Engineer: The target is a CdiI immunity protein domain-containing protein from Pseudomonas: MKKIYEIVDIKNLLFVFDIENTHDMERERLIAEKNVNDPQQLTELFDTLLKPEFYEYTDTEQESLIGTVHHFLMTNDSFDLVFNRMTTYFGQEVADRPYFMGVLLRCLTKYRNEKKDFGQ

The starting nanobody, numbered sequentially, is: QVQLVESGGGVVQPGRSLRLSCAASGFTLSDNPVGWYRQAPGKQRELVASILGSLGLTYYADSVKGRFTISRDNSKNTMYLQMNSLKPEDTAVYYCAKINVDTSNEDNFVWGQGTQVTVSS

The two are predicted to dock like this:
């Protein structure tokens, strides 16, 4: 059976930052104040807001999400289907999409390893 | 300076095996998305296999599944492609590459120079 990667799954994961994901003003301010083009600050956003959402996925879904980010990075995708339809609380535009996705890939990989180490 | 150097290509008969090596310098293989690509004459470069950082998750193109194995040796900072049951359609220049995630440079990939693999009787 062919593995089919769906780039829209990346967009769905990033819904935590979308303006349609209504939340309290403290969360919205946190997203807006971080520089998403700085890898440490982007990592802090992922750790705080994305990590809990990622842990809601099953083991199979987690591996599929990681595999999807990896696949589209390695095939040099533009990520237009992710970023052109994404309206976020970010205070800046994402300047370098492969760089953003590289940070995302590192974070998801770290979260998966941490979950495995703690028996989750 | 980031560099990738392929070796291990050659001419072999169908059904035989080859092992390609990709020596990396200037970055750590286990921290970066890396993979093997190939380009046959007159065709576009295609992803053959990749290995994901610290998790070690692998991807293989359908055409090579069950025949090729990607691996790495972190102590040597070297990635490998074990190619078994080689077919004439595997004939190509093989490249290793990493995604360039450090920078605002113009190219998202860092490529090696390539190593020729020819499968013919």
């Amino acid at each position: 059976m062919k593995k089919i990667y769906e780039i829209v799954d990346i967009k769905n994961l990033l819904f935590v930052f979308d303006i349609e994901n209504t939340h309290d003003m403290e969360r919205e301010r946190l997203i807006a104040e971080k520089n998403v083009n700085d890898p440490q600050q982007l990592t802090e956003l992922f750790d705080t807001l994305l990590k809990p959402e990622f842990y809601e996925y099953t083991d199979t879904e987690q591996e599929s999400l990681i595999g999807t980010v990896h696949h589209f990075l390695m095939t040099n995708d533009s990520f237009d289907l992710v970023f052109n339809r994404m309206t976020t609380y970010f205070g800046q535009e994402v300047a370098d999409r492969p760089y953003f996705m590289g940070v995302l890939l590192r974070c998801l990989t770290k979260y998966r390893n941490e979950k495995k180490d703690f028996g989750q | 300076q980031v560099q990738l150097v392929e070796s291990g290509g050659g001419v072999v008969q169908p059904g035989r095996s080859l092992r390609l090596s990709c020596a990396a310098s200037g970055f750590t293989l286990s921290d970066n998305p890396v993979g093997w690509y190939r380009q046959a004459p007159g065709k576009q470069r295609e992803l053959v296999a990749s290995i994901l950082g610290s998790l070690g998750l692998t991807y293989y193109a359908d055409s090579v599944k069950g025949r090729f194995t990607i691996s790495r040796d972190n102590s040597k900072n070297t990635m490998y492609l074990q190619m078994n049951s080689l077919k004439p359609e595997d004939t190509a220049v093989y490249y290793c590459a990493k995604i360039n995630v450090d920078t605002s440079n113009e190219d998202n990939f860092v490529w090696g120079q390539g190593t020729q693999v020819t499968v013919s009787s």

Analyst: Every structure and effect on binding here is computed, with nothing measured.

Engineer: Does D31->I + P33->N + V101->I, in the binder's CDR1 and CDR3, hurt binding?

Analyst: The starting design has no reliable placement, so these residues have no known partners. Yes, predicted binding suffers. The variant is also unplaced, leaving no contacts to explain why.

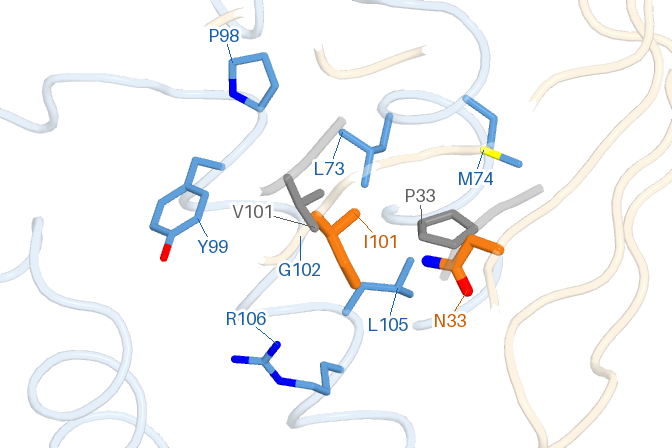
V101->I and P33->N near target L73, P98 and R106, with old side chains gray, new ones orange and target residues blue. Only one of the repeated predictions is pictured each time, with dashes for its possible hydrogen bonds; the text follows the consensus of the predictions, so the two can differ.

Engineer: Is P33->L + F109->N harmful or helpful?

Analyst: Harmful, the prediction suggests. CDR1 loses a rigid proline and CDR3 an aromatic ring, and the binder's position stays uncertain.

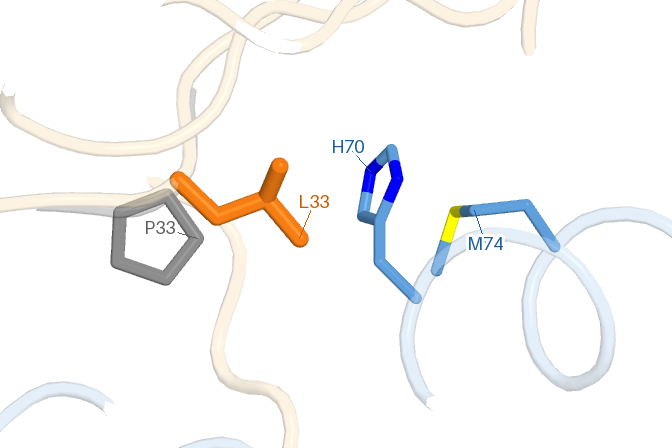
P33->L near target H70 and M74.

Engineer: Is the S54->N + D102->S + F109->I variant a stronger binder?

Analyst: No, it's predicted to be weaker. Adding an amide to CDR2 while removing a charge and a ring from CDR3 yields no clear binding mode.

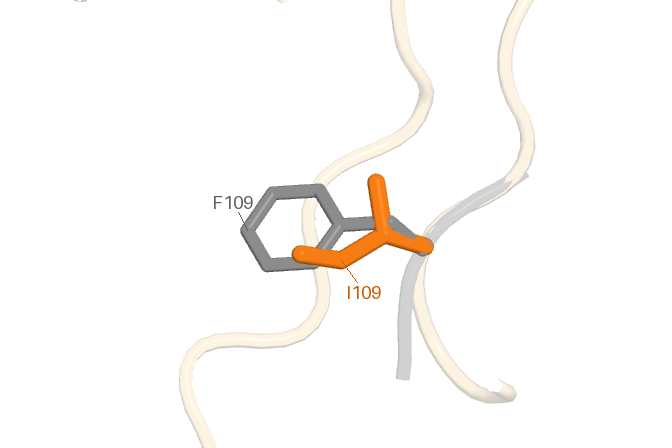
F109->I, with no target residue close enough to draw.

Engineer: Does I51->W + V101->Y + F109->V improve complementarity with the target?

Analyst: No, modelled binding is about unchanged. The new aromatics in CDR2 and CDR3 find no dependable partners, and the starting design remains the baseline.

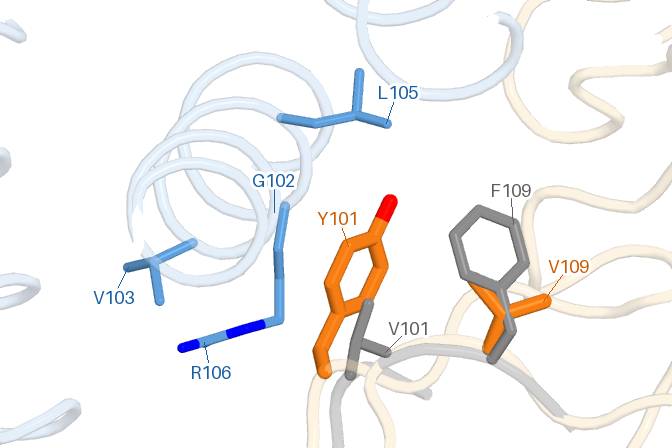
V101->Y and F109->V with target G102, L105 and R106.

Engineer: Is L52->P + V101->I + S104->T predicted to improve on the baseline?

Analyst: No, it's roughly equal, and isn't kept. A proline in CDR2 and slightly larger CDR3 side chains leave the placement unresolved.

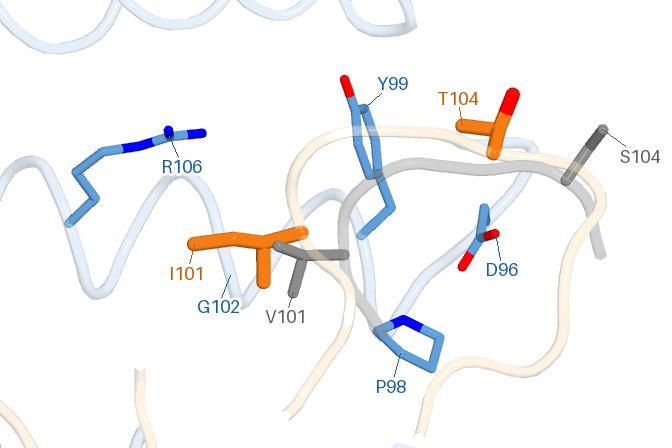
V101->I and S104->T near target D96, P98 and Y99.

Engineer: Tell me whether S54->K + L57->Y + F109->R affects binding.

Analyst: It seems to: predicted binding weakens. CDR2 and CDR3 each gain a positive charge, but without a trustworthy structure the cause is unclear.

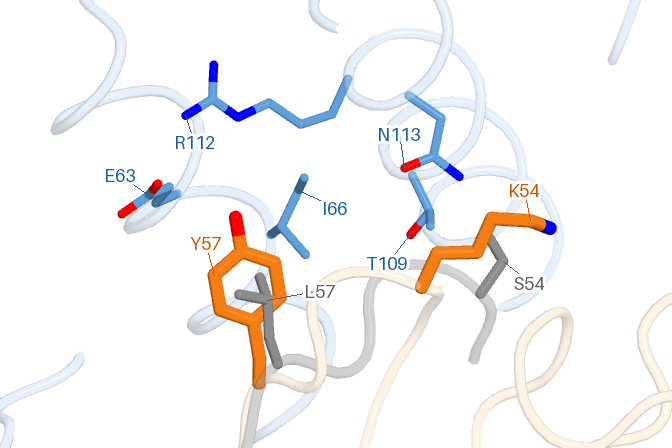
L57->Y and S54->K near target E63, I66 and N113.

Engineer: Does L57->V + D102->G hurt binding?

Analyst: Yes, it's expected to. Both side chains shrink and glycine may loosen CDR3, though no reliable contacts support an explanation.

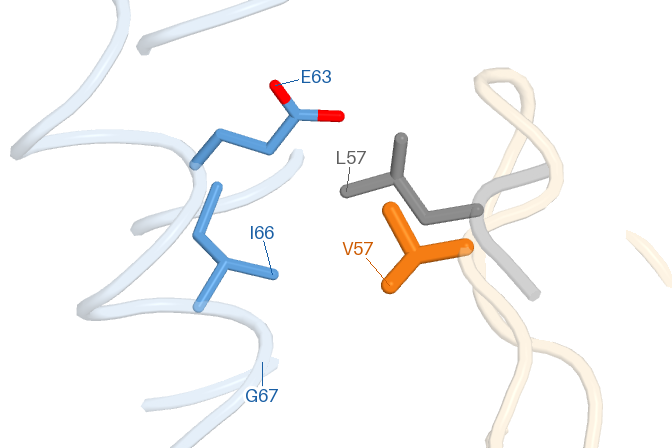
L57->V near target E63, I66 and G67.

Engineer: Is I51->T + L52->K + T103->N harmful or helpful?

Analyst: Apparently harmful, as modelled. Neighboring hydrophobic CDR2 residues become polar or charged, and the binder still has no definite site.

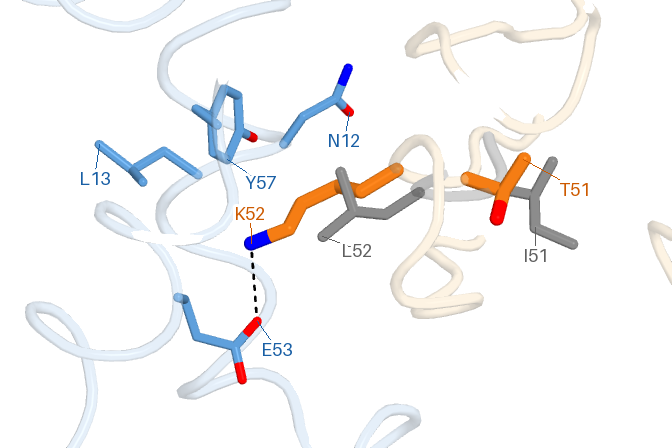
L52->K and I51->T near target N12, E53 and Y57.

Engineer: Is L57->V + D102->N + F109->G a stronger binder?

Analyst: No, computed binding is weaker. It sheds hydrophobic surface in CDR2 and CDR3 and remains unplaced, so the starting design stays.

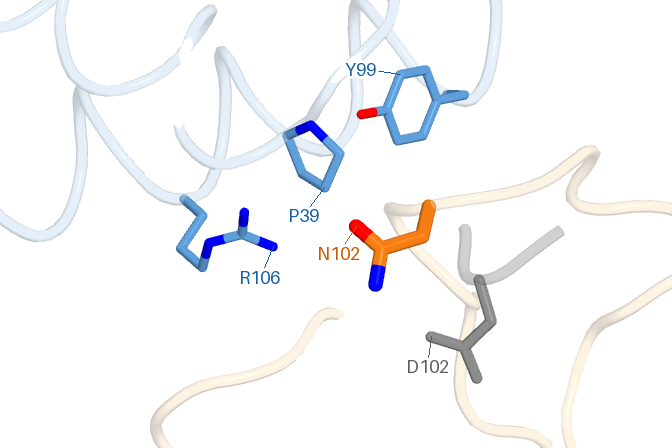
D102->N near target P39, Y99 and R106.

Engineer: Does V101->L + D102->E + N108->Y, all in CDR3, improve complementarity?

Analyst: Yes, predicted binding improves greatly, and this becomes the baseline. The binder now has a defined position. Its L101 rests against target L73, P98 and G102, while its E102 only grazes target Y99. Binder Y108 hydrogen-bonds to the target's L73 backbone and lies against N76 and P98. Leucine's extra reach and tyrosine's hydroxyl-tipped ring plausibly suit this largely nonpolar patch with an available backbone, but no mutation can be credited alone.

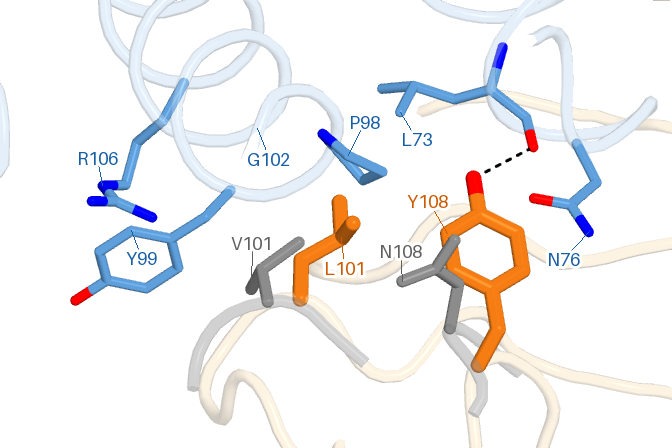
V101->L and N108->Y near target L73, N76 and P98.

Engineer: Is L101->T + Y108->S + F109->N predicted to be an improvement?

Analyst: Binder L101 and Y108 hold that patch, and its F109 touches target N76. No, it's a large predicted step backward. The defined placement disappears, probably because small polar side chains cannot cover the same surface.

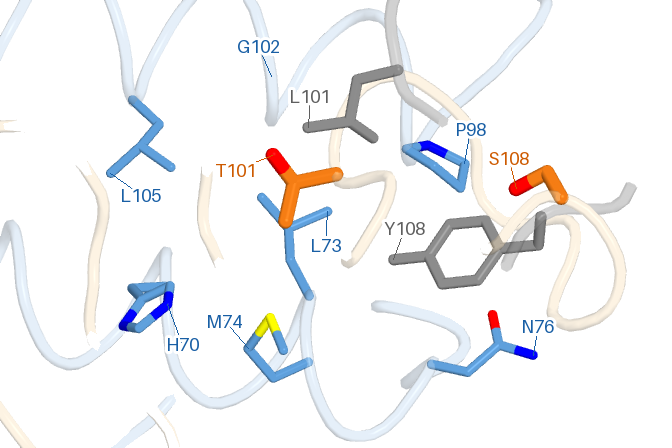
L101->T and Y108->S near target L73, P98 and G102.

Engineer: Tell me whether P33->F + D107->E affects binding.

Analyst: P33 in CDR1 sits against target H70, while D107 in CDR3 has no consistent partner. It seems to: predicted binding improves, and both mutations join the baseline. Binder F33 meets target L105 and R106, and E107 still lacks a partner. The binder's D31 backbone gains a hydrogen bond to target R106, although its L101 leaves target L73. A phenyl ring may fit well against leucine and arginine's long side chain, but its effect isn't separated from E107's.

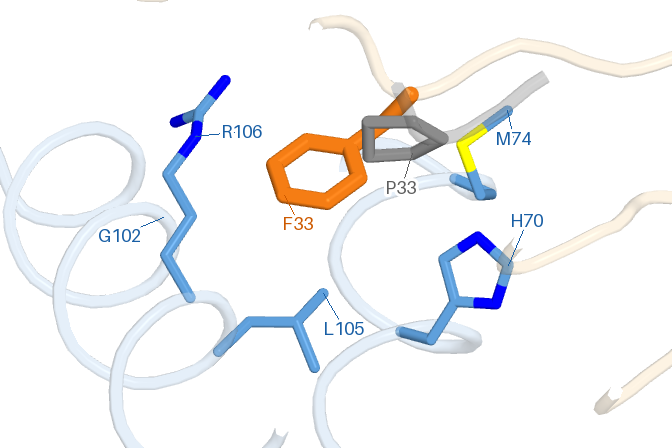
P33->F near target H70, L105 and R106.

Engineer: Does I51->H + L52->T + Y108->L hurt binding?

Analyst: In CDR2, I51 brushes target H70 and L52 contacts target H70 and L105; in CDR3, Y108 bonds to the target backbone. Yes, modelled binding suffers badly. Binder H51 still brushes H70, T52 keeps only H70, and L108 keeps only target P98. The binder shifts: its L101 trades target P98 for R106, its D31 loses the hydrogen bond, and its Y59 leaves target Y5. Shorter reach and the missing tyrosine hydroxyl may both contribute.

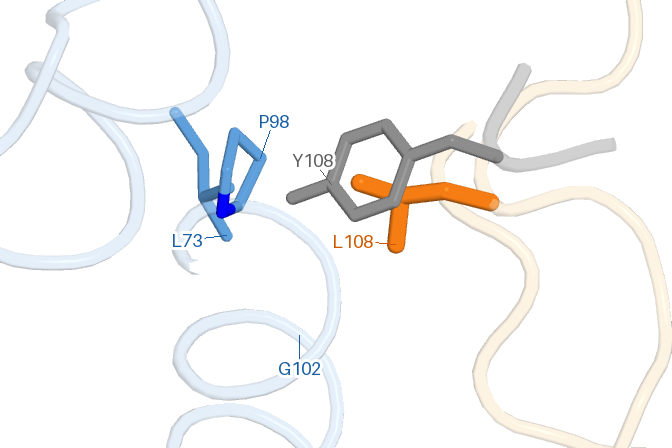
Y108->L near target L73, P98 and G102.

Engineer: Is N32->P + G35->S + S50->M harmful or helpful?

Analyst: These make only light contact: CDR1's N32 and G35 with target R106 and M74 respectively, and CDR2's S50 with target H70 and M74. Very harmful, by prediction. No reliable placement survives. Proline might distort the loop, or the larger side chains might crowd target M74.

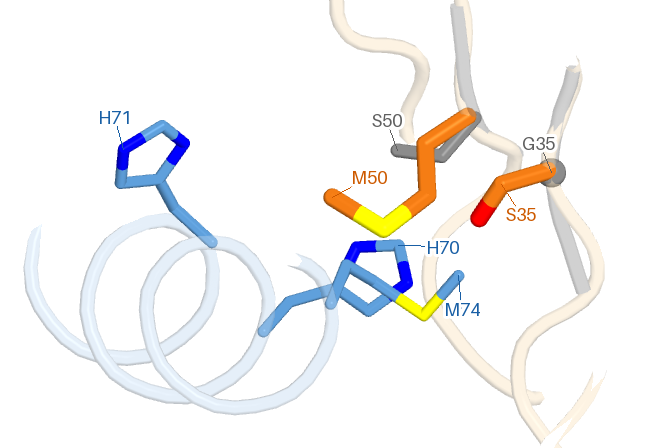
S50->M and G35->S near target H70, H71 and M74.

Engineer: Is V34->L + I99->Y + F109->R a stronger binder?

Analyst: V34 in CDR1 skims target M74. In CDR3, I99 presses on target L73 and M74, and F109 on target M74 and N76. No, it's predicted to be far weaker. Binder L34 has no lasting contact, its Y99 keeps only target L73, and its R109 hydrogen-bonds to target N76.

Binder L101 and S104 gain contacts, but its D31 bond goes, its L57 leaves target I66, and framework Y37 leaves target M74. Uncovering that hydrophobic methionine probably costs more than the new contacts return.

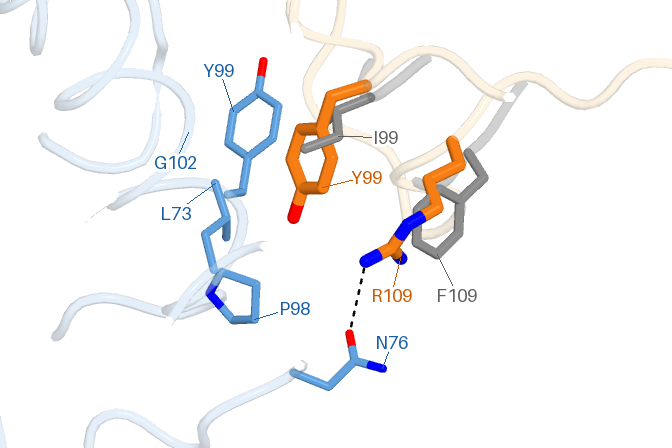
I99->Y and F109->R near target L73, N76 and P98.

Engineer: Does I99->M + Y108->L improve complementarity?

Analyst: Binder I99 covers target L73 and M74, and binder Y108 engages target L73, N76 and P98. No, computed binding worsens sharply. M99 retains only L73, and L108 only P98. The binder moves, gaining contacts with target H70 and T109, but its D31 bond and Y37's hold on target M74 are lost. Both replacements are hydrophobic, which suggests that shape and hydrogen bonding matter too.

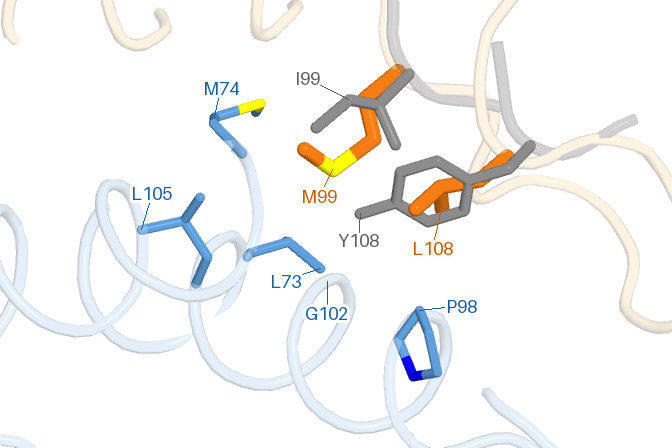
Y108->L and I99->M near target L73, M74 and P98.

Engineer: Is F33->E + S50->T + L52->S predicted to improve on the baseline?

Analyst: Binder F33 and L52 share target L105 and reach R106 and H70 respectively, while binder S50 touches only lightly. No, the prediction is a major step backward. The placement becomes uncertain. Glutamate could in principle pair with target R106, but the lost nonpolar packing likely matters more.

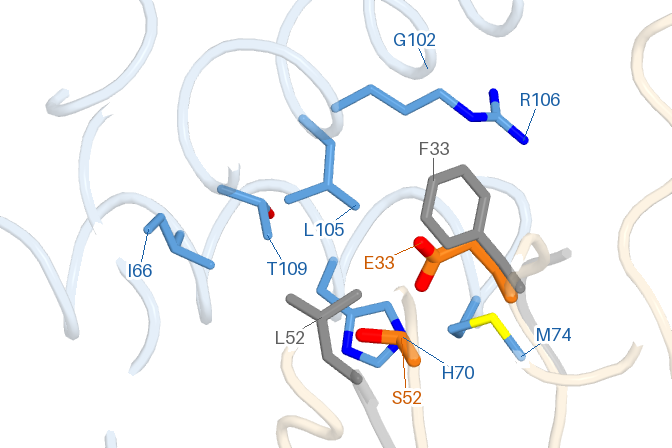
F33->E and L52->S near target H70, L105 and R106.

Engineer: Tell me whether G35->F + I99->V affects binding.

Analyst: Both old residues border target M74, and I99 also meets target L73. It seems to: predicted binding weakens greatly, leaving no dependable arrangement. Phenylalanine may not fit where glycine sits, and valine may be too short to replace isoleucine.

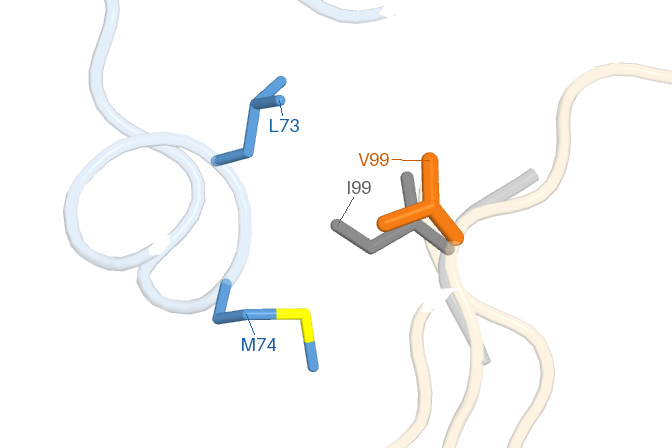
I99->V near target L73 and M74.

Engineer: Which design comes out best overall?

Analyst: The one carrying P33->F + V101->L + D102->E + D107->E + N108->Y. It is predicted to bind far better than the start, with moderate confidence in its interface: QVQLVESGGGVVQPGRSLRLSCAASGFTLSDNFVGWYRQAPGKQRELVASILGSLGLTYYADSVKGRFTISRDNSKNTMYLQMNSLKPEDTAVYYCAKINLETSNEEYFVWGQGTQVTVSS

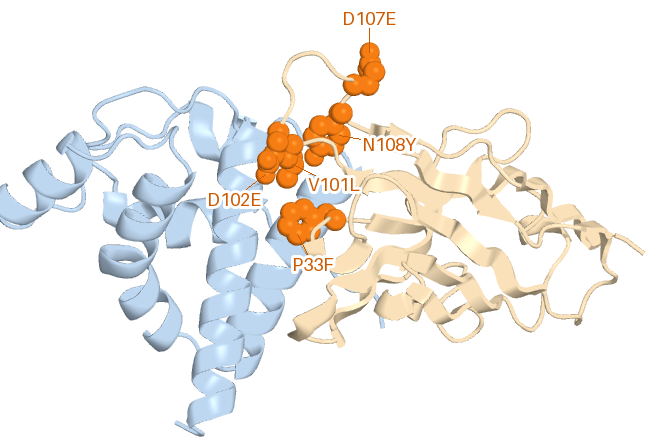
The final complex, with the target pale blue, the binder pale orange and side chains that differ from the start as orange spheres.

Engineer: What does this target want from a binder?

Analyst: The predictions favor closely fitted hydrophobic cover over its helices, supported by hydrogen bonds. In CDR3, that means isoleucine at 99 and phenylalanine at 109, joining framework Y37 around target M74. It also means leucine at 101 against target P98 and Y99, and tyrosine at 108 reaching the target's L73 backbone.

An aromatic at binder position 33 and leucine at 52 cover target L105, beside the D31 backbone bond to target R106. The rest of CDR2 extends the interface, with L55 and L57 on target I66, Y59 on target Y5 and H71, and S54 bonding to target N113.

The predictions disfavor small or charged replacements at binder positions 33, 52, 101 and 109, reshaping I99, losing Y108, and adding bulk at G35 or S50. Because the mutations come in groups, each single-position preference remains an inference.